The starting design is a nanobody that lies across the strands of an ethanolamine utilization protein from Lachnospiraceae, making contact mainly through CDR3 and CDR2.

Target: MKINAYNDKDLIYISLGNLDCSIENTLKILEKFKSNVVVMQIGDVKKEGELFEIIKRVSRKYWLVLLEDKLLADVIFKIDRHDLEEVLREFFKIENRSFSIQIVPDQSIWKPSTLDINTRQLMKSGMITAEIVVVVDESQVDILCCKNSYDKKQLVTYIKEQLG

Starting nanobody: QVQLQESGGGLVQAGGSLRLSCAASGSTSSINPMGWYRQAPGKEREQVAGILFEVRKRYADSVKGRFTISRDNDTVYLQMNSLKPEDTAVYYCAAGTRYIIRRERAYQYWGQGTQVTVSS

Predicted starting complex, target first:
Amino acid sequence: MKINAYNDKDLIYISLGNLDCSIENTLKILEKFKSNVVVMQIGDVKKEGELFEIIKRVSRKYWLVLLEDKLLADVIFKIDRHDLEEVLREFFKIENRSFSIQIVPDQSIWKPSTLDINTRQLMKSGMITAEIVVVVDESQVDILCCKNSYDKKQLVTYIKEQLG
Amino acid sequence: QVQLQESGGGLVQAGGSLRLSCAASGSTSSINPMGWYRQAPGKEREQVAGILFEVRKRYADSVKGRFTISRDNDTVYLQMNSLKPEDTAVYYCAAGTRYIIRRERAYQYWGQGTQVTVSS
């Protein structure tokens, strides 16, 4: 496993090379972040499809951005932590998967500040900063954190400990 | 609120090289990834290469080993070597804000394109 860590203004970005992109490793990355609120984002969801029915069933709240063809949507949705593994099992069935997982502090109100689907903006939605964001892009796993919560060395050490 | 401007296109003989550049301006604080798409007449637009920051790179299979993407802050480059007639296309610079390289719909900002013509 090769770890590349960068400062990007107020964020720390970590790219994980040669990682087995799996549900297990995704959950290991998230393990120390104990908050129960999970915000997820996924694109190209069919409005009349099985995936969206699953999202509706597990979500406490969801928001749609309809694409121009009105058949597909980008979906932002909020779930309880305990539903995360079930959602990941469905998302990892998608071969060309692209989605994000945000652990946000336990707050009674989280909502997106905008639906333009900018990851940096979503991390800071509702005046609440996400503790960590994991982005899964096919077989690639990337991590975003705010510098105010952690420094780059701490995150690299943690990731090495979790993934070995 | 981000503008992308390509440069470096032109006419070149097969086996030749070109270097494309794309500068981003405006509200660039959240630009990742940046990349290149191309569209030949009568074909769908396809990703050529994408880059997150200066290191995480993705290439189309048809250009691996011949093209190199690189980036310096808000400027992305595409070094195109060993050019073939099938590389003839309009090349578009693209930029996204979701830290996802593969999905075309994740790229919100697009340049006007620059023509690359590779003659036999």

Numbering runs sequentially along each chain, with no antibody scheme. The binder's Phe53 and Tyr99 meet at target Tyr13, while binder arginines pair with the target's Asp44, Asp74, Asp137, Glu138 and Asp142. Nothing here is measured: structures and outcomes alike are computed predictions. Each mutant is made from, and compared with, the working design, meaning the best so far.

## Mutant 1: positions 30 and 55

Asparagine in place of Ser30, with tyrosine in place of Val55, gives a poorer predicted binder. The serine grazes target Asn118 and Arg120, and the valine rests on target Tyr6. A tyrosine may be too bulky there, but the mutant cannot be placed reliably, so the cause stays open. The starting design stands.

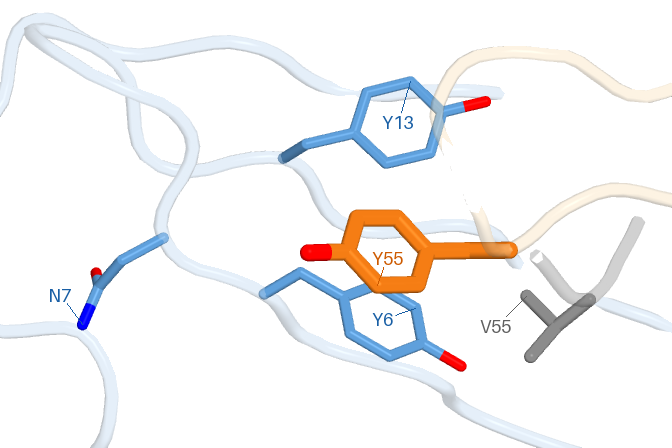
Tyrosine (orange) in place of Val55 (gray), with target Tyr6, Asn7 and Tyr13 in blue. Each close-up shows one of several predicted models, with close polar atoms joined by dashes; only those that persist from model to model count as bonds in the text.

## Mutant 2: positions 29 and 102

Proline in place of Ser29 and serine in place of Arg102 are together expected to help greatly. Arg102 forms a salt bridge with target Glu138; the serine still lies against that glutamate and hydrogen-bonds to target Ser98 and Asp137. At position 29, simple contact with target Lys9 becomes a backbone hydrogen bond. A small polar residue may fit better beside Asp137, though either substitution could be responsible. Both enter the working design.

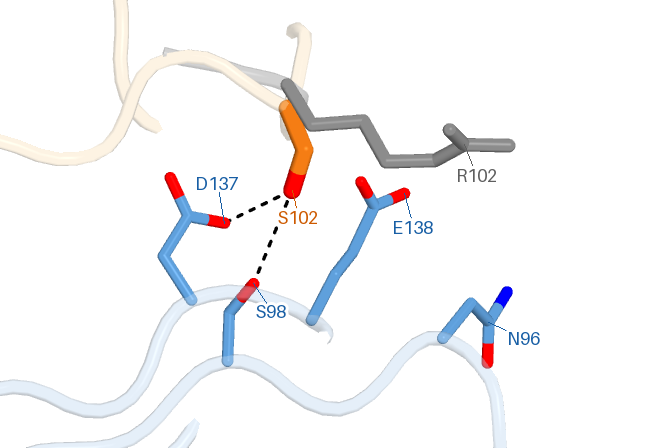
Serine in place of Arg102, with target Ser98, Asp137 and Glu138.

## Mutant 3: positions 56 and 99

With phenylalanine in place of both Arg56 and Tyr99, the nanobody is a far poorer predicted binder. Position 56 trades its salt bridge with target Asp142 for packing. Position 99 loses its hydrogen bond to target Asp8 and leaves its seat on Tyr13, Thr119 and Leu144. The whole nanobody docks differently, so blame is hard to assign, and neither substitution stays.

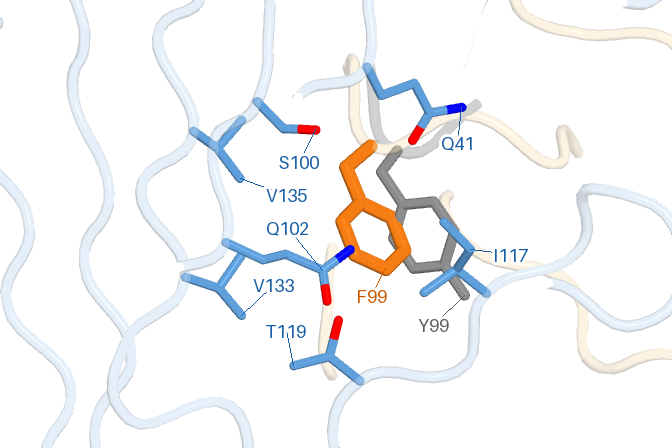
Phenylalanine in place of Tyr99, with the old binder laid onto the new pose, near target Gln41, Val133 and Val135.

## Mutant 4: positions 98 and 108

Asparagine in place of Arg98 and serine in place of Gln108 leave predicted binding about the same. Arg98's salt bridge with target Asp74 goes, as does binder Thr97's backbone pairing with target Thr119, while Gln108 has only a glancing contact to lose. These interactions appear dispensable here, though the contacts do not say why. The working design is unchanged.

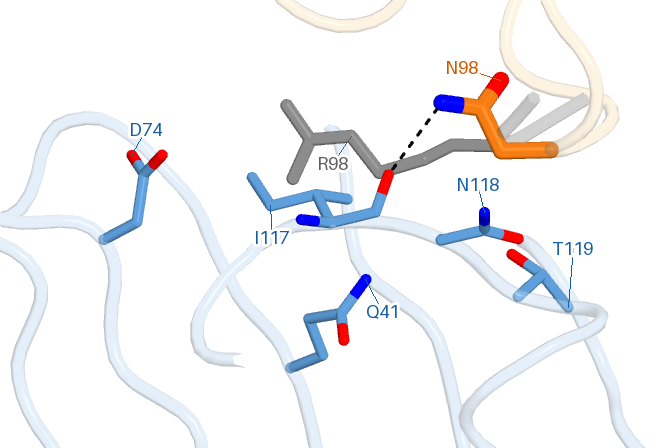
Asparagine in place of Arg98, with target Asp74, Ile117 and Thr119.

## Mutant 5: positions 100 and 101

Leucine in place of Ile100, with valine in place of Ile101, is expected neither to help nor to hurt. Leucine still covers target Val135 and Asp137, and position 101 holds Asp137 through its backbone, which valine supplies equally well. That probably explains the tolerance. Neither is carried forward.

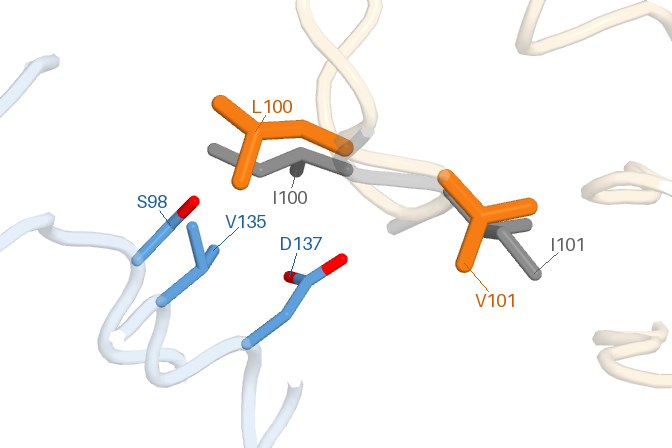
Leucine in place of Ile100 and valine in place of Ile101, with target Ser98, Val135 and Asp137.

## Mutant 6: positions 53 and 103

Tryptophan in place of Phe53 and tyrosine in place of Arg103 make a comparable predicted binder. The larger ring at 53 covers the same target Tyr6, Asp8 and Tyr13. Tyr103 gives up the salt bridge with target Asp44 but lies against Gly43 and Asp44 and hydrogen-bonds to the latter's backbone, which may compensate. The working design stays as it is.

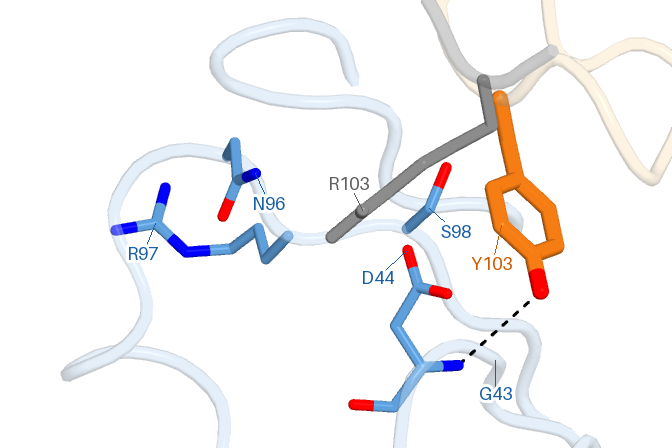
Tyrosine in place of Arg103, with target Gly43, Asp44 and Asn96.

## Mutant 7: positions 56 and 58

Serine in place of Arg56 and tyrosine in place of Arg58 are expected to hurt badly. In the working design these arginines pair with target Asp142 and Glu138, respectively; the mutant has no dependable docking and is dropped. This acidic patch plausibly needs positive charge opposite it.

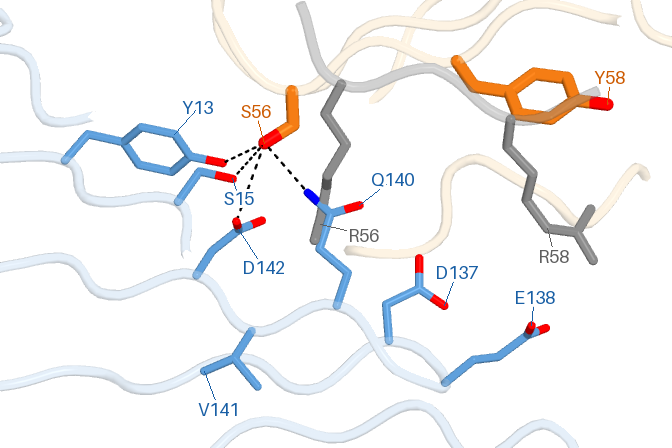
Serine in place of Arg56 and tyrosine in place of Arg58, with target Glu138, Gln140 and Asp142.

## Mutant 8: positions 56 and 102

Lysine in place of Arg56, with arginine back in place of Ser102, yields a far poorer predicted binder. Lysine keeps the salt bridge with target Asp142, whereas Arg102 regains its bridge with target Glu138 at the cost of the serine's hydrogen bonds to Ser98 and Asp137. Alongside mutant 2, this suggests serine suits position 102, although the lysine may share the blame. Both are set aside.

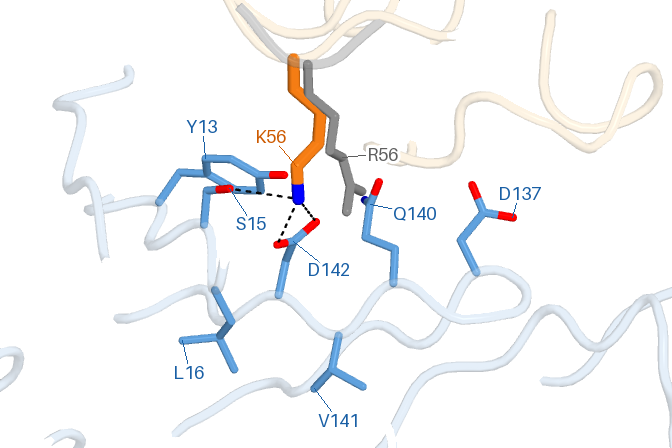
Lysine in place of Arg56, with target Asp137, Gln140 and Asp142.

## Mutant 9: positions 30 and 52

Aspartate in place of Ser30 and valine in place of Leu52 produce a better predicted binder, which becomes the working design. Leucine only brushes target Tyr13; valine settles against it, and so does binder Val55. Asp30 lies against target Arg120 but lacks the serine's hydrogen bonds to Asp8 and Arg120. Closer packing around Tyr13 may outweigh the lost bonds, though the substitutions are not tested separately.

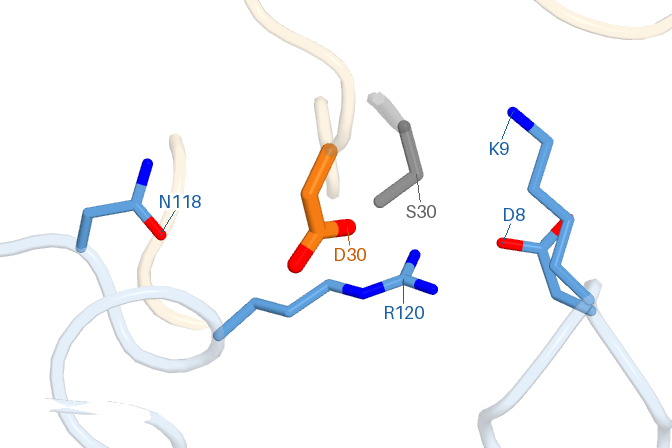
Aspartate in place of Ser30, with target Asp8, Asn118 and Arg120.

## Mutant 10: positions 29 and 30

Tryptophan in place of Pro29, with serine back in place of Asp30, is expected to help. Proline hardly reaches target Arg120, whereas tryptophan lies along Arg120 and Gln121 and hydrogen-bonds to Arg120 through its own backbone. Ser30 now bonds to target Asn118. A broad ring suits the long side chains of this helix, which may account for part of the gain. Both substitutions are kept.

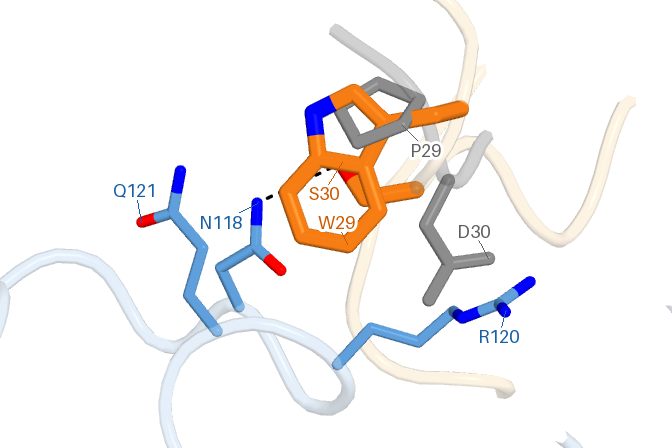
Tryptophan in place of Pro29 and serine in place of Asp30, with target Asn118, Arg120 and Gln121.

## Mutant 11: positions 30 and 99

With asparagine in place of Ser30 and glycine in place of Tyr99, the mutant is a much poorer predicted binder and is discarded. Tyr99 fills the space among target Tyr13, Thr119, Arg120, Val135 and Leu144, and glycine presumably leaves a hole there. Asn30 also touches target Asn118 without the serine's hydrogen bond.

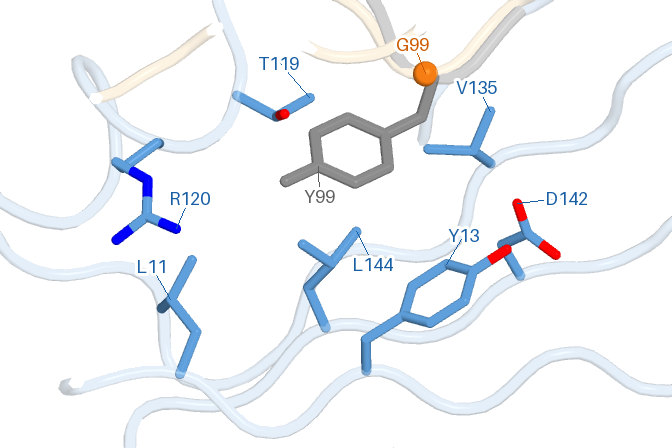
Glycine in place of Tyr99, with target Tyr13, Val135 and Leu144.

## Mutant 12: positions 52 and 53

Isoleucine in place of Val52 and threonine in place of Phe53 are expected to hurt. Isoleucine still meets target Tyr13, but threonine reaches only Tyr6 and Tyr13, losing the ring's contact with target Asp8 and Leu11. The nanobody shifts, perhaps because a small polar side chain cannot span this surface. Neither is adopted.

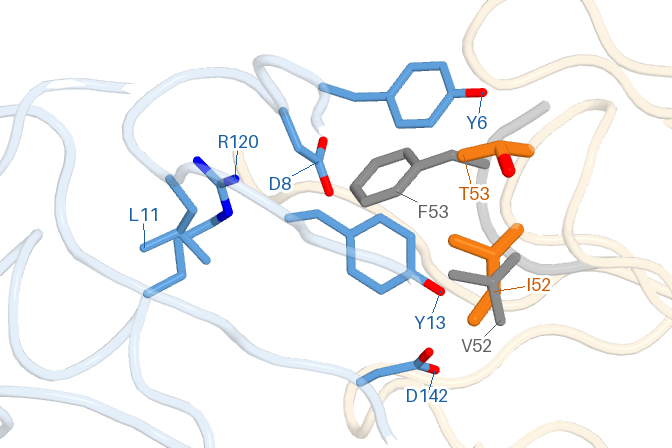
Isoleucine in place of Val52 and threonine in place of Phe53, with target Tyr6, Leu11 and Tyr13.

## Mutant 13: positions 52 and 99

Putting leucine in place of both Val52 and Tyr99 makes a far poorer predicted binder. Leu52 keeps contact with target Tyr13, but of the tyrosine's partners Leu99 retains only target Val135. Hydrophobicity without the ring's reach seems insufficient, though undoing Val52 may also contribute. The working design holds.

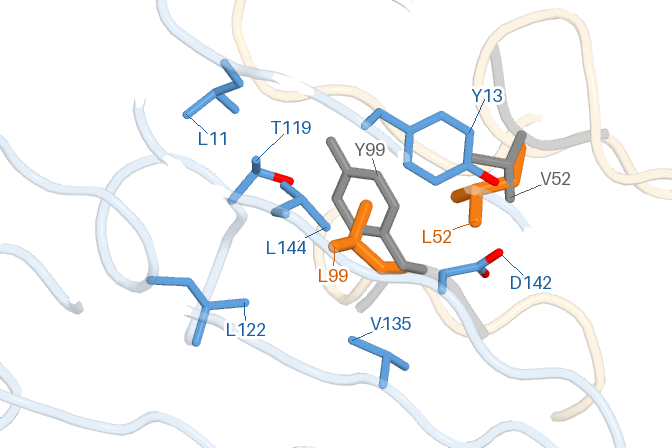
Leucine in place of Val52 and Tyr99, with target Tyr13, Val135 and Leu144.

## Mutant 14: positions 56 and 99

Glycine in place of Arg56, with histidine in place of Tyr99, is expected to hurt severely. Glycine forfeits the salt bridges with target Asp137 and Asp142, and the smaller, more polar histidine only skims target Thr119, Val135 and Leu144. The nanobody slips, plausibly from losing charge pairing and packing together, and the mutant is not kept.

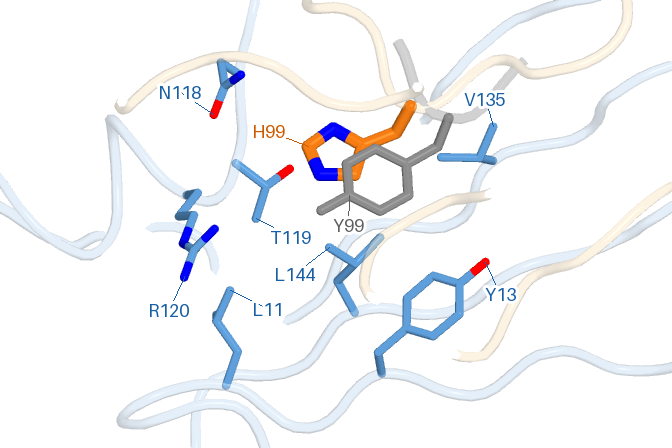
Histidine in place of Tyr99, with target Thr119, Val135 and Leu144.

## Mutant 15: positions 55 and 100

Proline in place of Val55 and valine in place of Ile100 give a poorer predicted binder. Proline stays on target Asn4 and Tyr6 but loses Tyr13, while Val100 keeps target Asp137 and loses Ser98 and Val135. Thinner packing at either site could explain the result. Neither is retained.

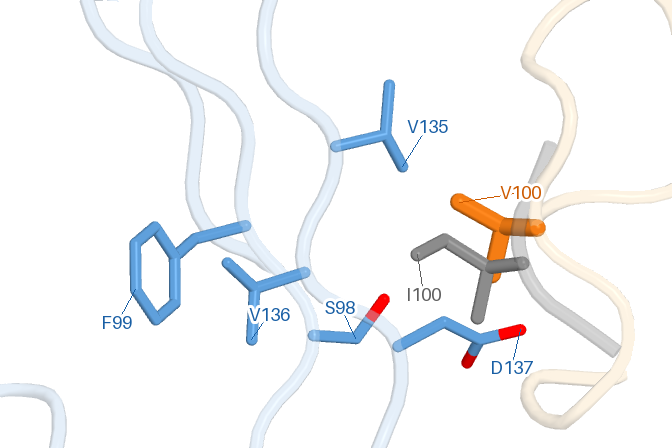
Valine in place of Ile100, with target Ser98, Val135 and Asp137.

## What the predictions favor

The best design is mutant 10, a far better predicted binder than the start. It carries tryptophan in place of Ser29, valine in place of Leu52 and serine in place of Arg102.

Final nanobody: QVQLQESGGGLVQAGGSLRLSCAASGSTWSINPMGWYRQAPGKEREQVAGIVFEVRKRYADSVKGRFTISRDNDTVYLQMNSLKPEDTAVYYCAAGTRYIISRERAYQYWGQGTQVTVSS

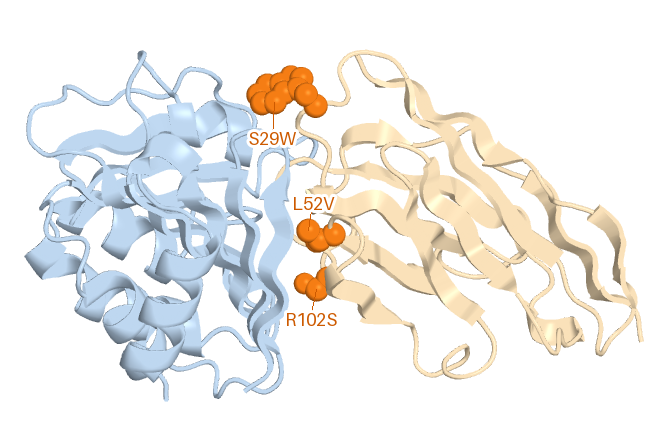
The final complex, with the target pale blue, the binder pale orange and side chains that differ from the start as orange spheres.

Because substitutions come in pairs, individual preferences are inferred. The predictions favor a well-packed core around target Tyr13: binder Tyr99 reaching to target Val135 and Leu144, an aromatic ring at binder position 53, and valines at 52 and 55, with isoleucine or leucine nearby at 100. Opposite the target's acidic Asp137, Glu138 and Asp142, they favor arginines at binder positions 56 and 58, but a small hydrogen-bonding serine at 102. Along the target's helix, they favor binder Trp29 with Ser30 beside it.

The salt bridges from binder Arg98 and Arg103 look replaceable. What the predictions argue against is shrinking the side chains at 53 and 100, returning arginine to 102 and, above all, replacing Tyr99 or Arg56: every mutant that alters either is a far poorer predicted binder.